Minibinder variants against a Rhodococcus AraC effector-binding domain protein

The target is an AraC effector-binding domain-containing protein from Rhodococcus, possibly a single domain of it.

Target sequence: MSVEFVDLEETWVAGLPVRSPKRALGSLYDTNLERAWSGILNQDIGEPLGSIYTDYVPAIGSYSTQIVGYRTAAGNVRDGHVVARIPAGTYAKFSAVGNFPRVLTTIWKDISHAEENRSFRRAYTGEFEVYPHAYKIEMFVPVDTSGSR

Starting minibinder, 74 residues: MIRARPDENNLVVVDADGERQTISPDRDSNGLANSIVIPLADTHALVRYKDRRGRRVVRLFELMDDGELVAVPQ

The predicted pose of the binder on its target:
Amino acid sequence: MSVEFVDLEETWVAGLPVRSPKRALGSLYDTNLERAWSGILNQDIGEPLGSIYTDYVPAIGSYSTQIVGYRTAAGNVRDGHVVARIPAGTYAKFSAVGNFPRVLTTIWKDISHAEENRSFRRAYTGEFEVYPHAYKIEMFVPVDTSGSR
Amino acid sequence: MIRARPDENNLVVVDADGERQTISPDRDSNGLANSIVIPLADTHALVRYKDRRGRRVVRLFELMDDGELVAVPQ
């Protein structure tokens, strides 16, 4: 499997924060994640839905914040929402269609496989996901190009 | 060329009263999606959809062994 790389312009994710997020795999999920997404889904948000993992903490090897919500311009943030920046740069793109919700396991396995095969190096500047329509998820993993030799 | 897969826009869920609902990615005249599926784990999703009475609701669903998404009792 070859990895798709895309260059993205700077954009933003706004919405509701989740502290110390845990990636939901298997049968277990974070009830704080459920509450935050429920809050977003109960609003009339026309912007593309998505989330970002941000505020990476190298000492613990984990992002400390997830924002679930919508992609938007920085100045279009609704009352009560927070925002994080998605930096411009090169991203490894992974996508899956259908078979929701089991698609999460598939997409994370694809990401892990690509890393193990040294197809790219993660930059940890923020990893985000987008829901283009009801049955599709796209995940974007920032690529570290500074180590290119 | 990548081709769109047929029938992947036709998700069926089983609501709390046992009624089957077809979930569609169609958008209204303002561009707002009529139905949204957010996976929380490989076994659970939050779904926003219109119930049979036309109300827009958000409910938690569990994926059953037979492949159906069934509403989790509240």

The site spans a target helix bearing E34, W37 and L41, a nonpolar patch formed by F100, P101, L104 and Y131, and loops around Y29, D44 and Y135. All structures and binding effects here are computed, not measured. Each variant is made from, and compared with, the best design so far, called the parent.

Under A41E, predicted binding is essentially unaffected. Binder A41, in strand 4, rests against target Y29. Glutamate only grazes that ring and its neighbors, and its charge finds no steady partner.

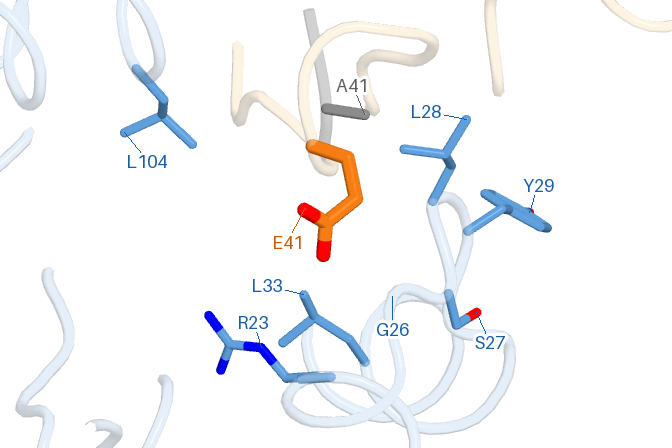
A41E near target S27, L28 and Y29, with the old side chain gray, the new one orange and target residues blue. In every panel, a dashed line is a polar contact in that particular model; the description keeps to bonds found in a majority of the models.

P39V is likely to be very detrimental to binding. Binder P39, in strand 4, nestles against target F100, P101, L104 and Y131. With valine the binder cannot be placed reliably, which suggests that the compact proline ring matters to the fit.

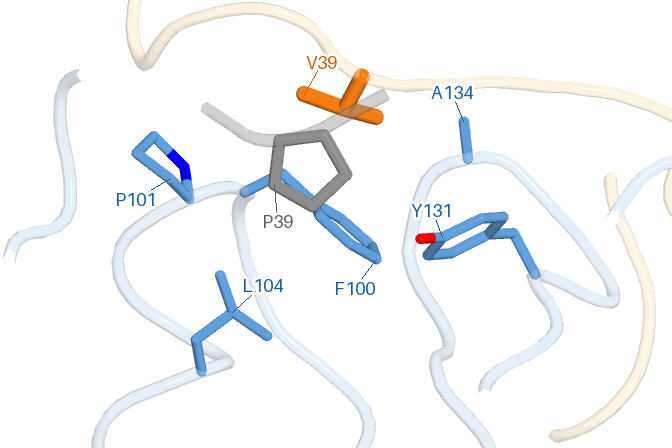
P39V with target F100, P101, L104 and Y131.

With P39M and D42S, the complex is expected to be far less stable. Besides the proline, this removes a binder loop aspartate that hydrogen bonds to target T105 and lies against R102. No dependable binding geometry emerges, and the two effects cannot be separated.

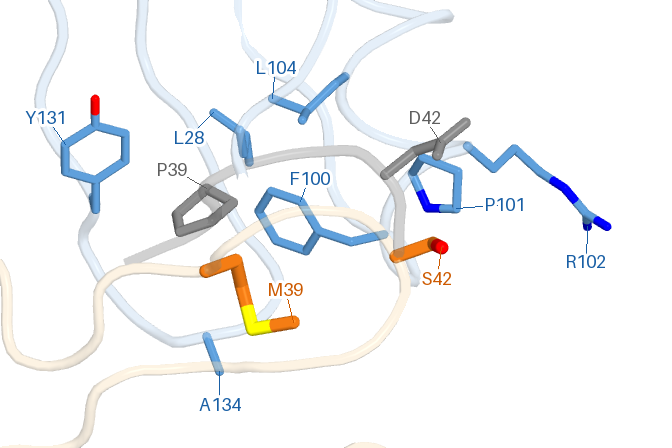
P39M and D42S with target F100, P101, R102 and L104.

V37I is predicted to leave binding much as it is. In strand 4, isoleucine keeps the valine's contacts with target F100 and A134 and also reaches Y135. Contacts with target S38 and N42 lapse elsewhere, perhaps offsetting the gain.

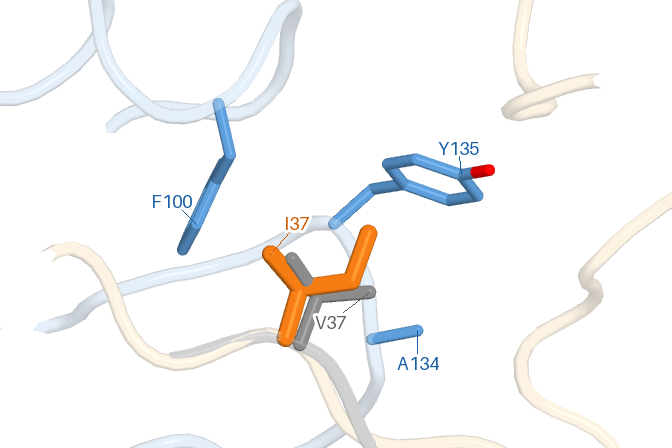
V37I beside target F100, A134 and Y135.

Under V37F, modelled binding is about the same. Phenylalanine meets target F100 and A134 just as valine does, so the position seems to accept extra bulk without profiting from it.

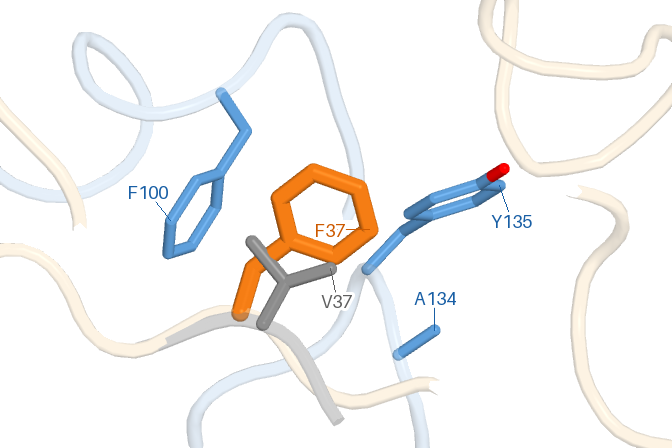
V37F beside target F100, A134 and Y135.

I38Y with M64Y is likely to be highly detrimental to binding. Binder I38, in strand 4, contacts target W37, L41 and Y131, and tyrosine loses L41. Binder position 64 has no lasting contact before or after. A poor fit of the larger, more polar ring at 38 is the likelier cause, though it is not tested alone.

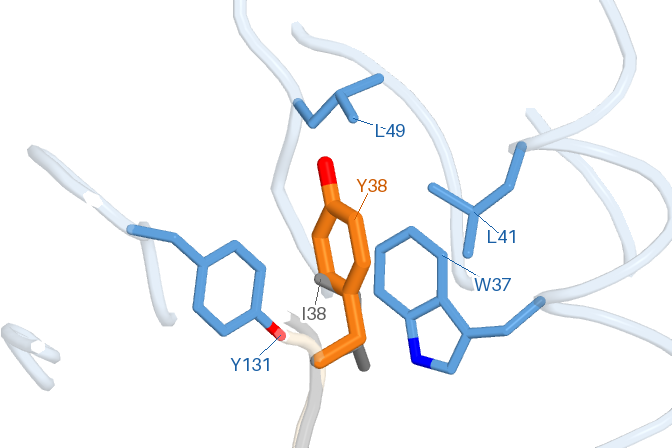
I38Y among target W37, L41, L49 and Y131.

Assuming the binder acquires P39A, the modelled complex is much less stable. Alanine keeps no steady hold on the target's F100 patch, and the binder shifts. A smaller side chain apparently cannot stand in for the ring.

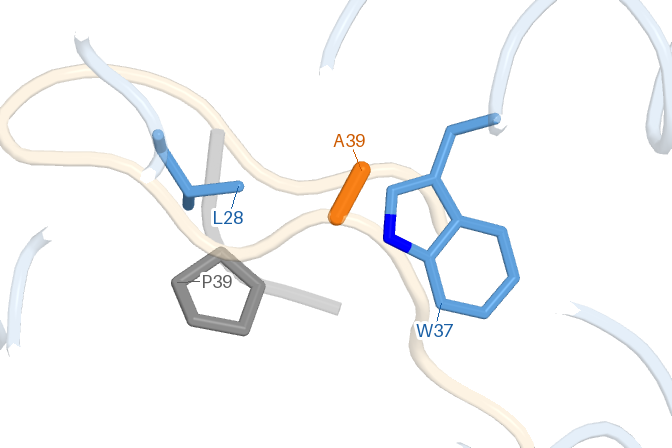
P39A near target L28 and W37, with the old binder laid onto the new pose.

The computed effect of E8Y is to leave binding about as it is. The binder's loop glutamate only brushes target Y135. Tyrosine gains a hydrogen bond to it, but through the backbone, so the new ring may add little.

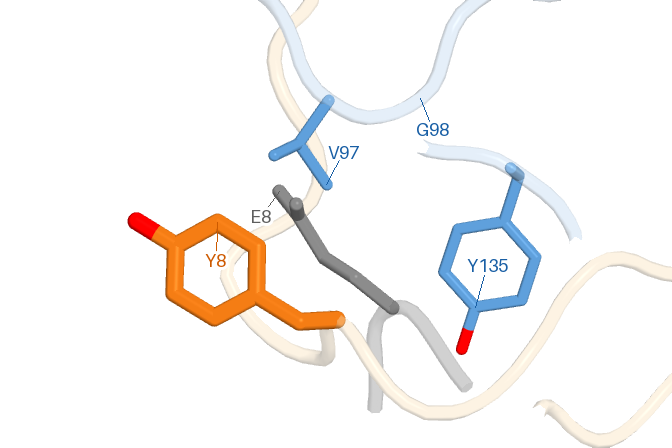
E8Y with target V97, G98 and Y135.

Under V37F and P39L, predicted binding is far worse. The binder shifts, its F37 trading target F100 and A134 for Y131 while its L39 merely skims target F100. Since V37F alone is neutral, replacing the proline is the probable cause.

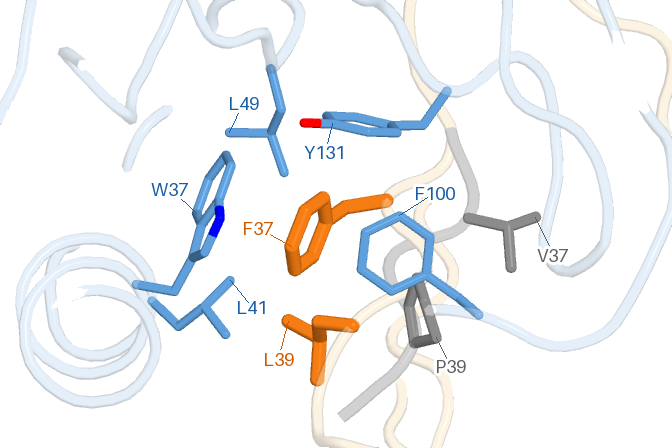
V37F and P39L near target W37, F100 and Y131, with the old binder laid onto the new pose.

P25V with R48L is likely neutral for binding. The binder's loop position 25 exchanges target H133 for A134 and keeps Y135. In strand 5, leucine cannot make the arginine's hydrogen bonds to the backbone of target L41 and Q43, but it leans on L41, which may compensate.

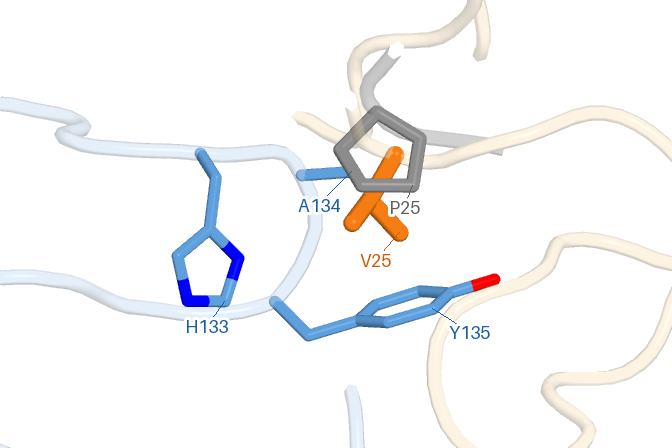
P25V beside target H133, A134 and Y135.

Assuming the binder acquires L60F, the complex is predicted to be more stable. In strand 6, leucine reaches only target E34, whereas phenylalanine spans E34 and Y29. Contact between the aromatic rings plausibly explains the gain, although contacts elsewhere also rearrange. This variant becomes the parent.

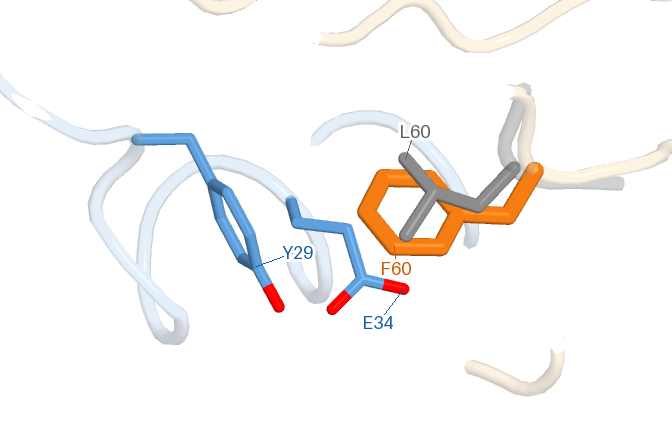
L60F with target Y29 and E34.

P39F is predicted to weaken binding greatly. Phenylalanine touches target F100 and A134 but gives up P101, L104 and Y131, and the binder docks differently. The large ring probably cannot occupy the proline's space.

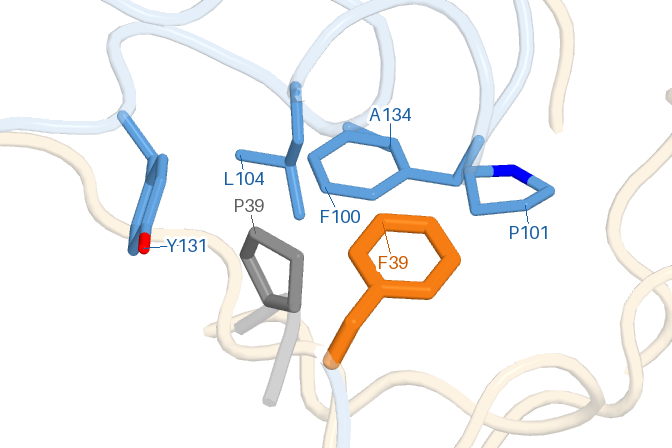
P39F with target F100, P101, L104, Y131 and A134.

Under I36V and L40F, both in strand 4, computed binding is worse. Valine keeps target L49 and swaps H133 for L41, while phenylalanine retains the leucine's partners, target L33, E34 and W37. Other binder residues lose contacts with target Y29 and E34, hinting at crowding by the ring, but neither mutation is isolated.

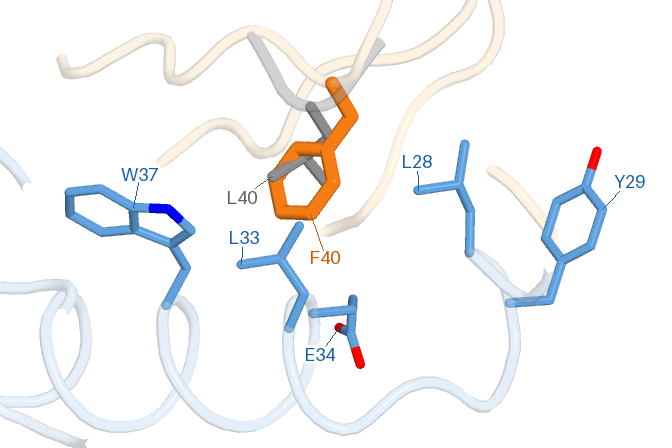
L40F among target Y29, L33, E34 and W37.

Relative to the parent, N9D with G31T is likely very detrimental to binding. Both are loop positions with marginal contact at most, so their own contacts do not explain it. Nearby, binder R27 loses its hydrogen bond to target G46 and binder L32 leaves target D44, possibly because the loop's shape depends on glycine.

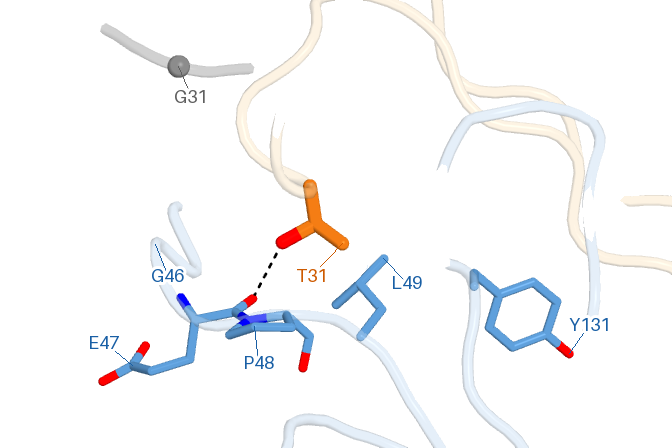
G31T near target G46, E47, P48 and L49, with the old binder laid onto the new pose.

With G31Q and R48Y, the complex is expected to be far less stable. Glutamine gains hydrogen bonds to the backbone of target L49 and Y131, while tyrosine stays against target L41 without the arginine's hydrogen bond. The binder loop again loses its links to target G46 and D44. That fits a need for glycine, though R48Y may contribute.

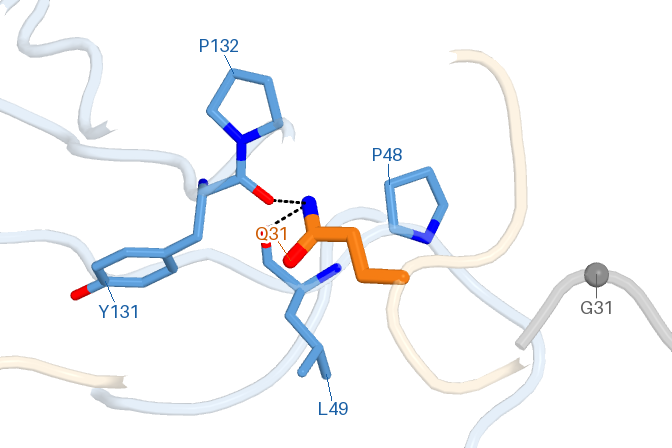
G31Q near target P48, L49 and Y131, with the old binder laid onto the new pose.

The modelled effect of L32F with R48L is to weaken binding sharply. The binder's loop residue 32 moves from target D44 and I45 to G46, and binder residues 27 and 48 lose hydrogen bonds to the target backbone. R48L is tolerated alongside P25V in the earlier parent, which points tentatively to L32F.

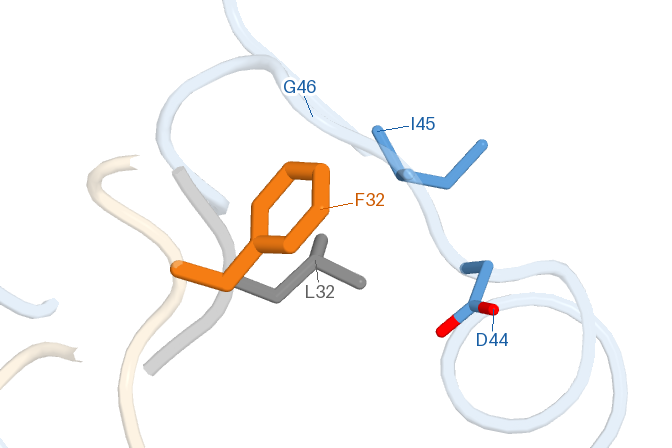
L32F beside target D44, I45 and G46.

Under H44R and V58N, predicted binding is much worse. In strand 5, arginine trades the histidine's contact with target Y29 for a salt bridge to E34. In strand 6, asparagine stays against target L41 and hydrogen bonds to N42. Binder I38 and A41 lose target L41 and Y29 respectively, and the new polar pairs, which compete with water, may not repay that packing.

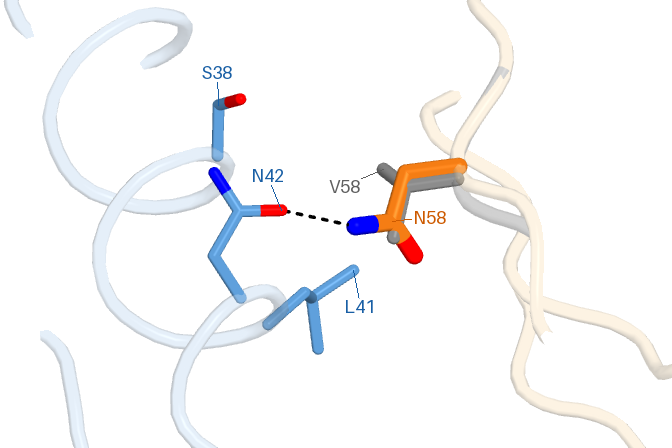
V58N with target S38, L41 and N42.

A33W with L63V is likely beneficial for binding. The binder's loop alanine has no lasting contact, whereas tryptophan lies against target H133 and A134. In strand 6, valine keeps the leucine's partners, target P101 and R102. Binder L11, P25 and S35 also gain interactions with target Y135. Fuller coverage of that target loop is a plausible reason, but neither mutation is tested alone. Both are carried forward.

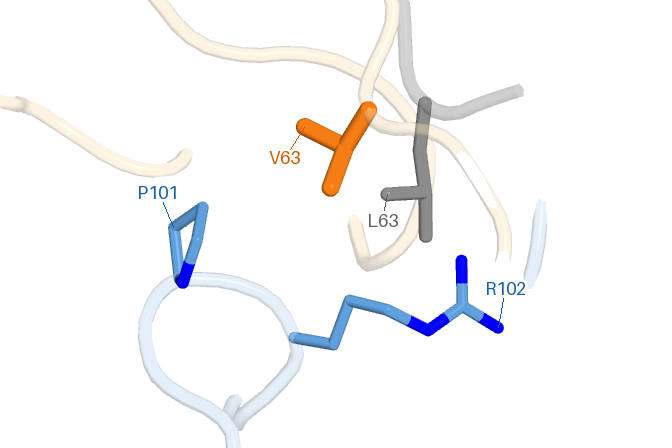
L63V beside target P101 and R102.

The best design overall carries A33W, L60F and L63V. It is predicted to bind far better than the start, and its interface is modelled with confidence.

Final sequence: MIRARPDENNLVVVDADGERQTISPDRDSNGLWNSIVIPLADTHALVRYKDRRGRRVVRFFEVMDDGELVAVPQ

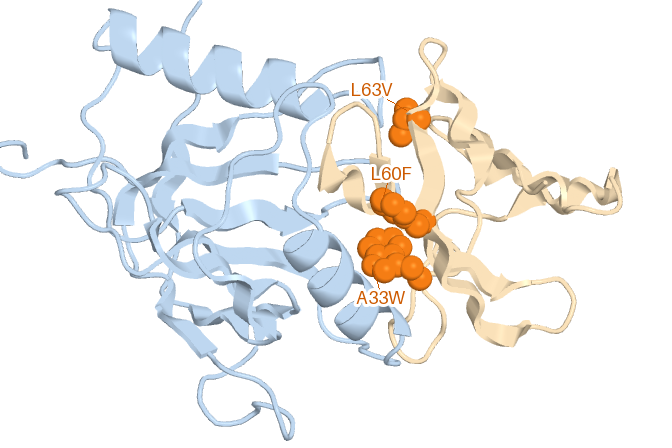
The final complex, with the target pale blue, the binder pale orange and side chains that differ from the start as orange spheres.

The predictions favor a binder centered on a closely fitted, nonpolar strand 4. Proline at 39, against target F100, P101 and L104, is the clearest preference, since every variant replacing it fares far worse. Beside it, isoleucine at 38 and leucine at 40 cover the target helix, and variants with aromatic rings there do worse, though each carries a second mutation. Binder position 37 accepts valine, isoleucine or phenylalanine, and binder D42 supplies hydrogen bonds to target G26 and T105.

Around this core, the predictions favor aromatic side chains that reach additional surface while old partners are kept: phenylalanine at 60 against target Y29 and E34, and tryptophan at 33 against target H133 and A134, accompanied by valine at 63. On the weaker evidence of paired mutations, they also favor keeping binder G31, L32, H44 and V58. They argue against disturbing the loop around binder G31, and against giving up established packing for new hydrogen bonds or salt bridges.